Designing an antibody Fv against a 2Fe-2S ferredoxin

A methionine on an acid-rich helix, touched by both antibody chains, marks this site on a 2Fe-2S ferredoxin from Alphaproteobacteria. The structures and binding effects described here may be plausible, but all are computed rather than measured.

Target sequence: MKIFAKDRDGKEIEIEGRDGWTIMEMLREAGLPITAECGGACACATCHVYIDPEWVEKLTPASDMEVDMLDMALAVEPNSRLSCQLTCSEELDGIKVTLAPE

Starting design: VH: QVQLVQSGAEVKKPGSSVKVSCKASGYISTVLFINWVRQAPGQGLEWMGWIIMAKGKTYYNPKFKGRVTITADKSTSTAYMELSSLRSEDTAVYYCARRDGLDPLDYWGQGTTVTVSS VL: DIVMTQSPDSLAVSLGERATINCRSSQSLLDGAGHYILEWYQQKPGQPPKLLIYKASYRFSGVPDRFSGSGSGTDFTLTISSLQAEDVAVYYCFHSYKKPATFGGGTKVEIK

Co-folded model of the target and the binder:
């Protein structure tokens, strides 16, 4: 499946996602500057991304724990998610994400 | 080592308030949640709410209808839970427990017994 | 609110035998990473609860390997493979997936 990622400078990159892996892991493996301070344990908000609005309704809803963690992040928007809480699957083929400000 | 130490037992009259403290020591992350849980004699565990220590943001279980206030003093790494308009059914052991981000409630205080009697 | 229903309320098991405790949630606890936000706590008389299992199946540090958790959908199980005398306690399931967080009603485990 394919991931279309936009970095903080607006540069777009296409990433080949691996089924069952998190979006955060794919962004890091592709060399994008996602901090992921907790290493994907979702004990931080440094994997914060924006989901393209056309994809928001297709995602597993955020748990209240994820929402509470996002409250700690900068520039939170209605389409904000923690990328460690998004799992690659065929249903998400073509998903568009943008790295949020740190 | 993370440790949570609570204030001592309290005996209170109906209609009064109680304020229980929970001092956290050891490693403290920037996203530390302190949860409050109570247990009436012979009963199960009841979740009351939490506070985010660094930001002071709180959430209260609506079951308590605004009688609970949770606060924090960041300089001493201490959380406080105040329960007002006490009733006899508020007699319980009150626990604080930490959550670090999405991690579970891994460290618990020793508990504070609050007895409400006339 | 998500209702957590434990069964049985109490359980008597012979030393060395298997104890099985069930917990059912009224809705899914699945997070975006594919984990269930469900924990199991052990509580002995006069003590605070102790964490045993998190994410439905991960054993917390220092917990003996006779304790295991499993689950599918909304049904979760805590298993003690060979009951020991020190395992006599009340066991609670717990979720923090959605506010308010809730505990199950507890399961008291005793020696038969």
């Amino acid at each position: 499946m394919k991931i279309f990622a936009k970095d903080r400078d607006g540069k777009e990159i296409e990433i080949e996602g691996r089924d069952g892996w998190t979006i955060m892991e794919m962004l890091r493996e592709a060399g994008l500057p996602i901090t992921a301070e907790c290493g994907g344990a979702c004990a931080c908000a440094t994997c914060h991304v924006y989901i393209d609005p056309e994809w928001v309704e297709k995602l597993t809803p955020a748990s209240d724990m994820e929402v509470d963690m996002l409250d700690m992040a900068l520039a939170v928007e209605p389409n904000s998610r923690l990328s460690c809480q998004l799992t690659c699957s065929e249903e998400l083929d073509g998903i568009k994400v943008t790295l949020a400000p740190e | 080592q993370v440790q949570l130490v609570q204030s001592g037992a309290e005996v209170k009259k109906p209609g009064s308030s109680v304020k229980v403290s929970c001092k956290a020591s050891g490693y403290i992350s920037t996203v530390l949640f302190i949860n409050w849980v109570r247990q009436a004699p012979g009963q199960g565990l009841e979740w009351m709410g939490w506070i985010i220590m660094a930001k002071g943001k709180t959430y209260y279980n609506p079951k308590f209808k605004g009688r609970v206030t949770i606060t924090a003093d960041k300089s001493t790494s201490t959380a406080y839970m105040e329960l007002s308009s006490l009733r006899s059914e508020d007699t319980a052991v009150y626990y604080c427990a930490r959550r670090d981000g999405l991690d579970p409630l891994d460290y618990w205080g020793q508990g504070t017994t609050v007895t409400v009697s006339s | 609110d998500i209702v957590m229903t434990q069964s049985p309320d109490s359980l008597a098991v012979s030393l060395g035998e298997r104890a099985t405790i069930n917990c059912r949630s009224s809705q899914s606890l699945l997070d975006g990473a594919g984990h269930y936000i469900l924990e199991w706590y052990q509580q002995k008389p006069g003590q605070p609860p102790k964490l045993l299992i998190y994410k439905a199946s991960y054993r917390f540090s220092g917990v003996p390997d006779r304790f295991s958790g499993s689950g599918s959908g909304t049904d979760f199980t805590l298993t003690i493979s060979s009951l020991q005398a020190e395992d006599v306690a009340v066991y609670y399931c717990f979720h923090s997936y959605k506010k308010p967080a809730t505990f199950g009603g507890g399961t008291k485990v005793e020696i038969k």

Numbering is sequential along each chain. Antibody residues are marked heavy or light, and all others belong to the target. The starting design is the first lead.

Heavy Lys55 rests against Met72, and the backbone of light Gly32 hydrogen-bonds to Thr87. What does heavy K55R/light G32S do? It is predicted to destabilize the complex greatly. No reliable pose emerges, so contacts cannot explain the loss.

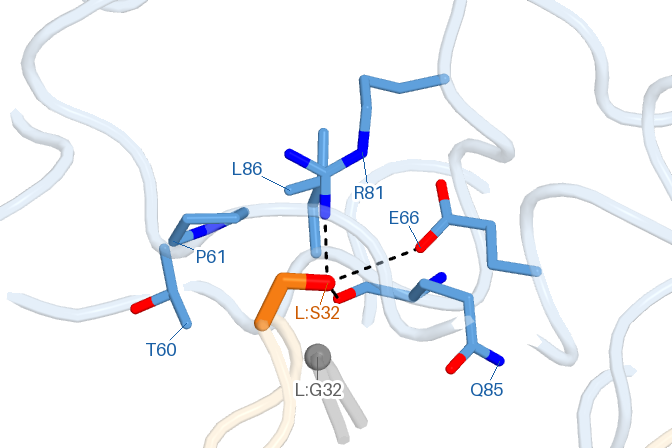
Light G32S, old residue gray and new orange, with target Thr60, Glu66, Arg81 and Gln85 in blue. The close-ups each come from a single predicted structure, whose polar contacts are dashed; the discussion ignores those that don't recur across predictions.

Heavy Gly101 grazes Cys42, Ala43, Met65 and Met69, while light Lys99 hydrogen-bonds to Asp64 and forms a salt bridge with Asp68. How does heavy G101D/light K99L fare? It is expected to be a much weaker binder and cannot be placed with confidence. Adding an acid while removing a positive charge probably suits this acidic site poorly.

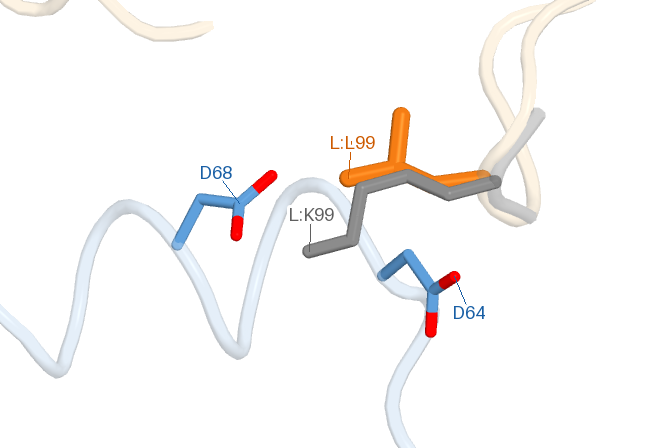
Light K99L, overlaid on the earlier pose, with target Asp64 and Asp68.

What happens when light G32H alone replaces the glycine bonded to Thr87? The predicted effect is strongly negative. There is no dependable pose, but the loop may need glycine's compactness or backbone freedom.

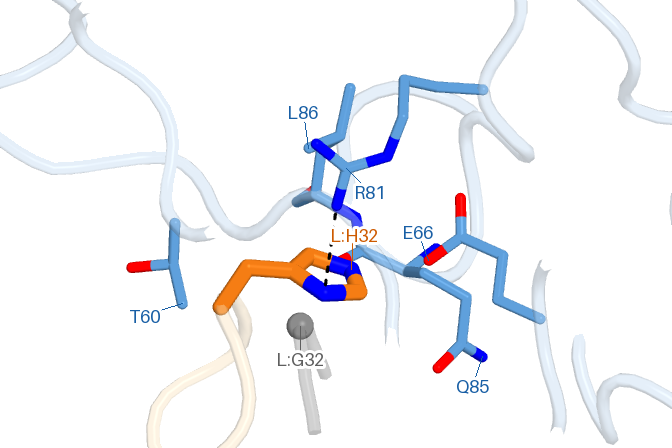
Light G32H with target Thr60, Glu66, Arg81 and Gln85.

Heavy Val31 lies against Met69 and Met72. What follows from heavy V31L/G101Y, which also changes the glycine near Cys42? The variant is far inferior by the score, and its placement is uncertain. Tyrosine may crowd the interface, though neither substitution is isolated.

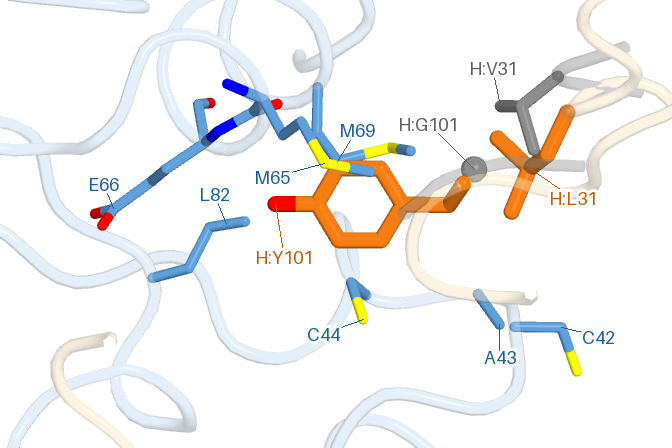
Heavy V31L/G101Y with target Cys42, Ala43, Met65 and Met69.

Heavy Leu102 touches Cys42, Met65 and Met69 and shares a backbone hydrogen bond with Cys42. How does heavy V31Y/L102F compare, with the valine beside Met72 also replaced? It is expected to be a stronger binder and becomes the current lead. Heavy Tyr31 keeps both methionine contacts and adds Ala43 and Ala45. Heavy Phe102 gives up the backbone bond but reaches Glu66, Leu82 and Gln85. The rings probably bury more surface, though their separate contributions are unknown.

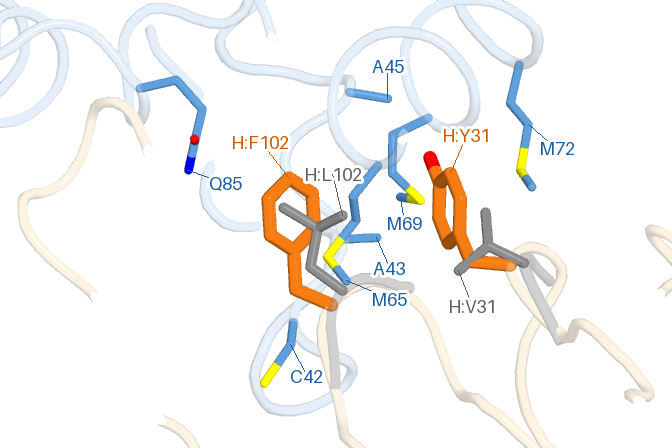
Heavy V31Y/L102F with target Ala43, Ala45, Met65, Met69, Met72 and Gln85.

Heavy Phe102 now sits among Met65, Glu66, Met69, Leu82 and Gln85, while light Ala33 skims Cys84, Gln85 and Thr87. What does heavy F102Y/light A33P bring? The predicted effect is sharply negative, with no trustworthy pose. A buried hydroxyl or a loop stiffened by proline could be responsible.

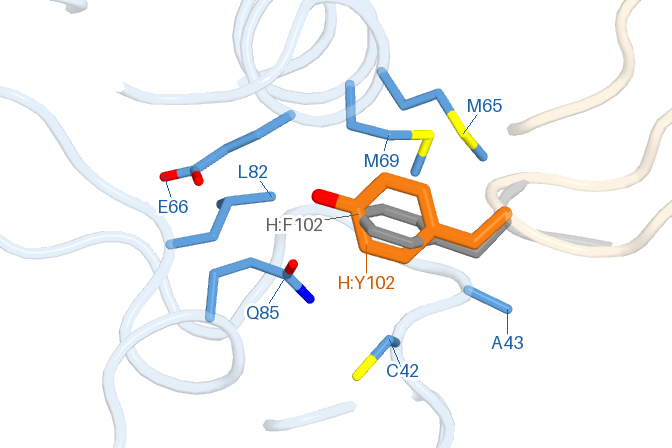
Heavy F102Y with target Met65, Glu66, Met69 and Leu82.

Light Tyr97 touches Ser63 and bonds to the Asp64 backbone, and light Lys99 pairs with Asp68. What comes of light Y97L/K99Y? The pair is predicted to destabilize the complex. Light Leu97 loses the backbone bond and hardly reaches the target, while light Tyr99 trades the salt bridge for a hydrogen bond. These losses seem to outweigh gains elsewhere, including a salt bridge from heavy Lys57 to Asp68.

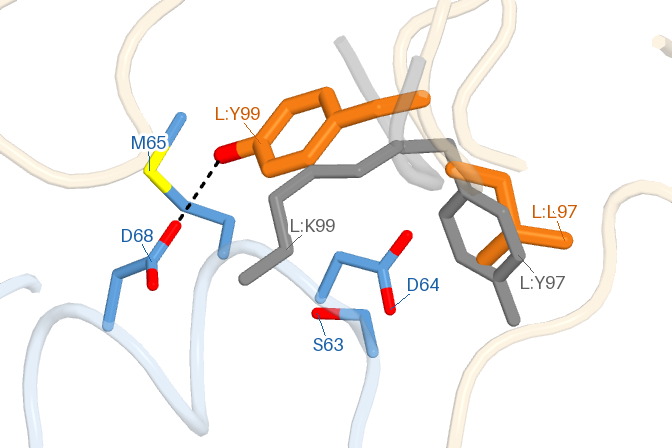
Light Y97L/K99Y with target Ser63, Asp64, Met65 and Asp68.

Heavy Thr30 brushes Met72. What is the effect of heavy T30A? The variant is about level by the score and is not carried forward. Alanine makes the same marginal contact, suggesting that this side chain contributes little.

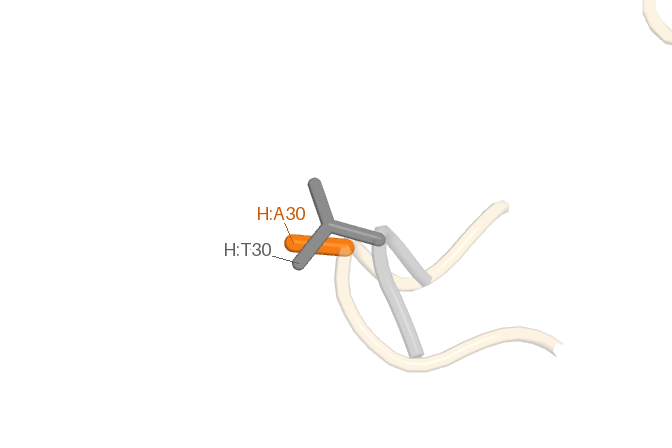
Heavy T30A, with no target residue near enough to draw.

Heavy Tyr31 covers Ala43, Ala45, Met69 and Met72, and the light Gly32 backbone now bonds to Gln85 and Thr87. How does heavy Y31L/light G32L perform? It is expected to be a far weaker binder. No clear pose results, and losing either the ring or the glycine might account for it.

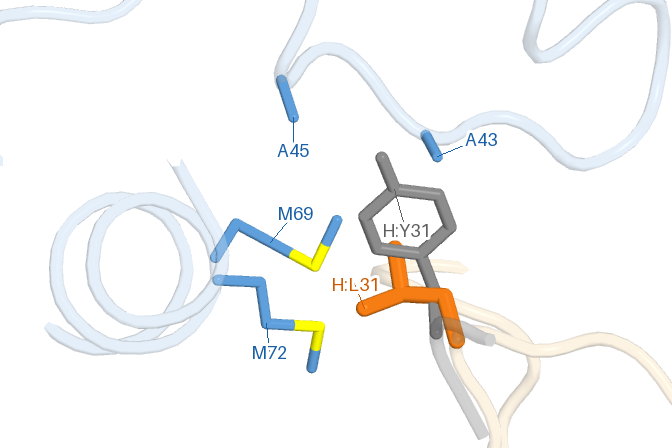
Heavy Y31L, overlaid on the earlier pose, with target Ala43, Ala45, Met69 and Met72.

What if light G32T alone replaces the glycine that bonds to Gln85 and Thr87? The result is inferior by the score. Threonine touches Thr60 and bonds to the Gln85 backbone, and light Ala33 takes over the bond to Thr87. The new contacts apparently do not repay the disturbance to the loop.

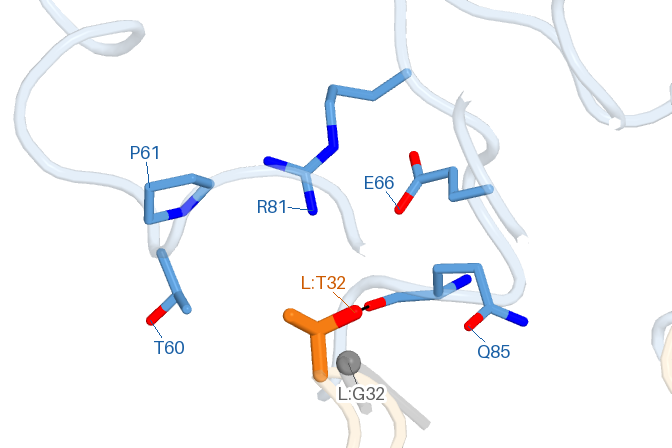
Light G32T with target Thr60, Glu66, Arg81 and Gln85.

Light Tyr97 still leans on Ser63 and bonds to Asp64. Where does light Y97W leave the design? It is predicted to stabilize the complex and joins the current lead. Tryptophan keeps both contacts and extends to Ala62, while light Lys99 gains a salt bridge with Asp64 and heavy Arg99 meets Met65. The broader ring likely covers the start of the helix more fully.

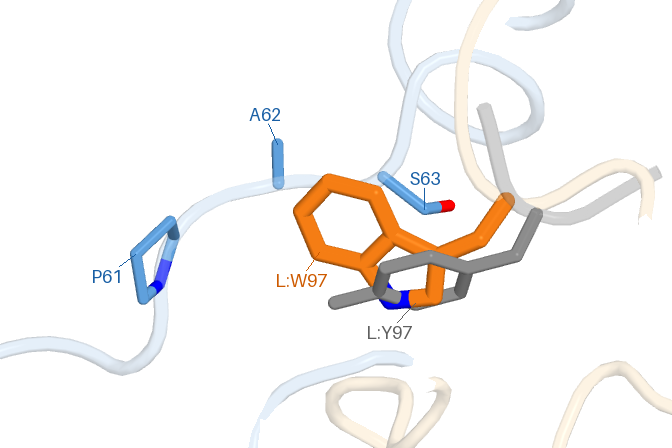
Light Y97W with target Pro61, Ala62 and Ser63.

Heavy Tyr31 here spans Cys44, Ala45, Met69 and Met72, and light Lys99 pairs with Asp64 and Asp68. What does heavy Y31I/light K99T do? The predicted effect is large and negative, and the pose is unresolved. Isoleucine lacks the ring's reach and threonine cannot form salt bridges, so both may contribute.

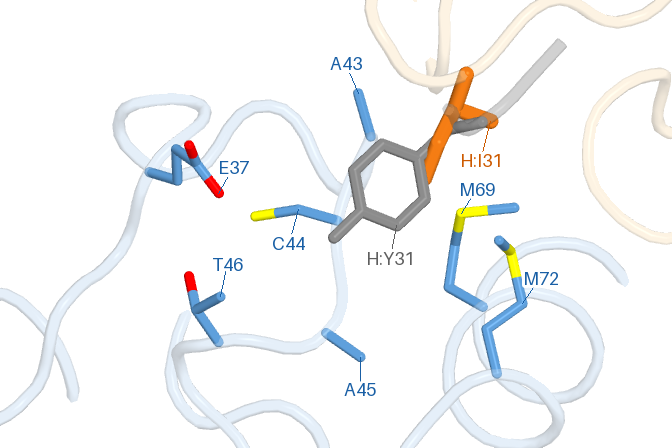
Heavy Y31I with target Cys44, Ala45, Met69 and Met72.

Light Gly32 bonds to Thr87, while light Trp97 covers Ala62 and Ser63 and bonds to Asp64. How does a round with light G32Q/W97K turn out? The variant is markedly inferior by the score. Light Gln32 hydrogen-bonds to Ser63, Glu66 and Gln85 instead of Thr87, light Lys97 scarcely meets the target, and light Lys99 loses its Asp64 salt bridge. Fresh polar contacts seem a poor exchange for those lost.

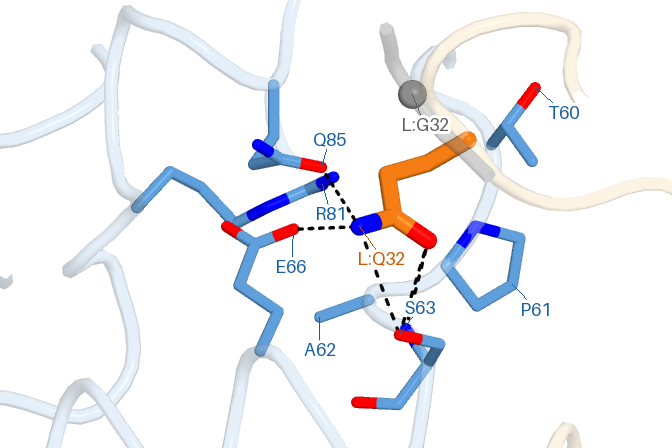
Light G32Q with target Thr60, Ser63, Glu66 and Gln85.

Heavy Arg99 rests on Met65. What happens with heavy R99K? It is predicted to destabilize the complex severely. Lysine only grazes Met65, and the salt bridge between light Lys99 and Asp64 disappears. Since the charge is unchanged, arginine's length and flat guanidinium group are probably what matter.

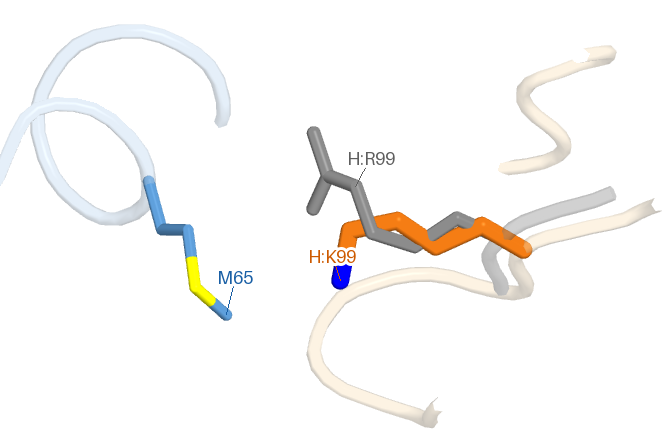
Heavy R99K with target Met65.

Heavy Phe102 contacts Cys42, Met65, Glu66, Met69, Leu82 and Gln85, and light Gly34 just reaches Thr87. What results from heavy F102M/light G34R? The predicted effect is positive, and both substitutions enter the current lead. Heavy Met102 keeps those contacts except Leu82 and restores the backbone bond with Cys42. Light Arg34 lies along Thr87 and forms a salt bridge with Glu91. The gain could come from methionine's flexibility, the new charge pair or both.

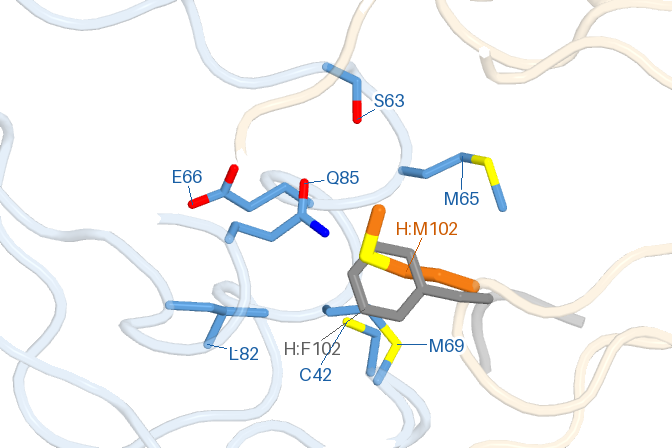
Heavy F102M with target Cys42, Met65, Glu66, Met69 and Gln85.

Heavy Lys57 forms a salt bridge with Asp71, and heavy Arg99 still meets Met65. How does heavy K57N/R99L fare? A much weaker binder is expected, with no convincing pose. Removing two positive charges beside an acidic helix is a plausible cause, as is losing arginine's shape.

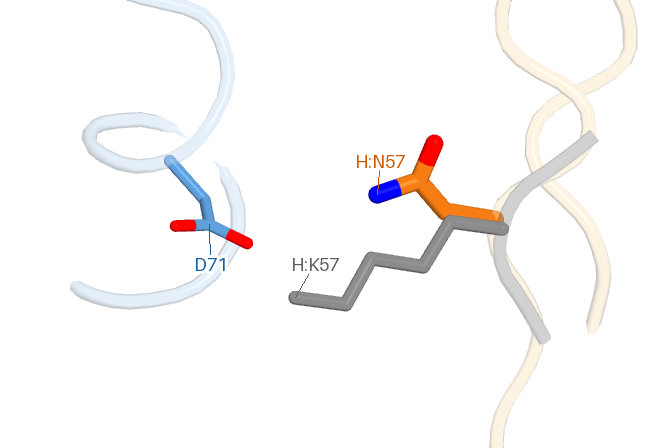
Heavy K57N, overlaid on the earlier pose, with target Asp71.

Heavy Tyr31 covers Ala43 through Ala45, Met69 and Met72, and light Trp97 covers Pro61 through Ser63. What does heavy Y31V/light W97L yield? It is inferior by the score. Valine loses Cys44 and Ala45, while leucine loses Pro61 and Ala62 and shifts its backbone bond from Asp64 to Met65. The smaller side chains presumably cover too little surface.

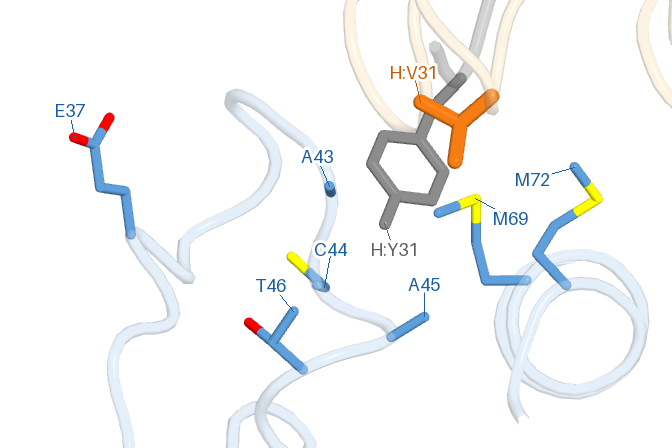
Heavy Y31V with target Ala43, Cys44, Ala45, Met69 and Met72.

Heavy Asp100 makes glancing contact with Ala43, part of the patch under heavy Tyr31. What about heavy Y31W/D100I? The predicted effect is roughly neutral, and the current lead stays. Tryptophan touches the same residues as tyrosine and isoleucine remains peripheral, suggesting that either ring can serve.

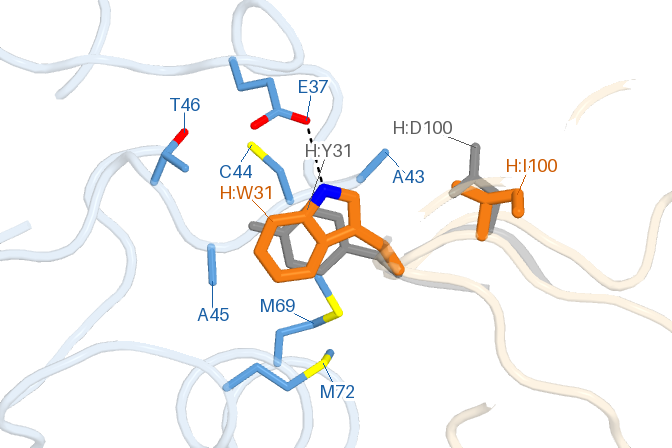
Heavy Y31W/D100I with target Ala43, Cys44, Ala45, Met69 and Met72.

The best design overall carries heavy V31Y/L102M and light G34R/Y97W. It is expected to be a much stronger binder than the start, and its interface is modelled with moderate confidence.

Final design: VH: QVQLVQSGAEVKKPGSSVKVSCKASGYISTYLFINWVRQAPGQGLEWMGWIIMAKGKTYYNPKFKGRVTITADKSTSTAYMELSSLRSEDTAVYYCARRDGMDPLDYWGQGTTVTVSS VL: DIVMTQSPDSLAVSLGERATINCRSSQSLLDGARHYILEWYQQKPGQPPKLLIYKASYRFSGVPDRFSGSGSGTDFTLTISSLQAEDVAVYYCFHSWKKPATFGGGTKVEIK

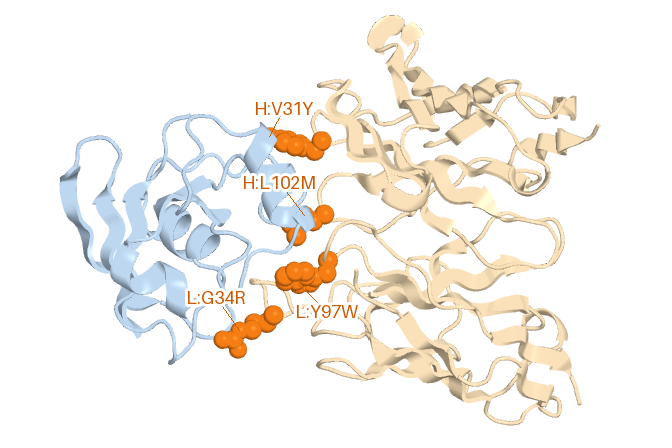
The final complex, target pale blue and binder pale orange, with side chains that differ from the start as orange spheres.

The predictions favor broad nonpolar cover over the helix methionines and nearby loops. That means an aromatic ring at heavy 31 reaching from Ala43 to Met72, a hydrophobic residue such as methionine at heavy 102 between Cys42, Met65 and Met69, and arginine at heavy 99 against Met65. Tryptophan at light 97, over Pro61 through Ser63, is the only gain traced to a single substitution.

They also favor positive charges facing the target's acids: light Lys99 at Asp64 and Asp68, heavy Lys57 at Asp71 and light Arg34 at Glu91, although the evidence for each comes from paired substitutions. They argue against replacing light Gly32, whose backbone bonds to Gln85 and Thr87, or swapping heavy Arg99 even for lysine. Less directly, they discourage enlarging heavy Gly101 or trading the rings at heavy 31 and light 97 for smaller side chains.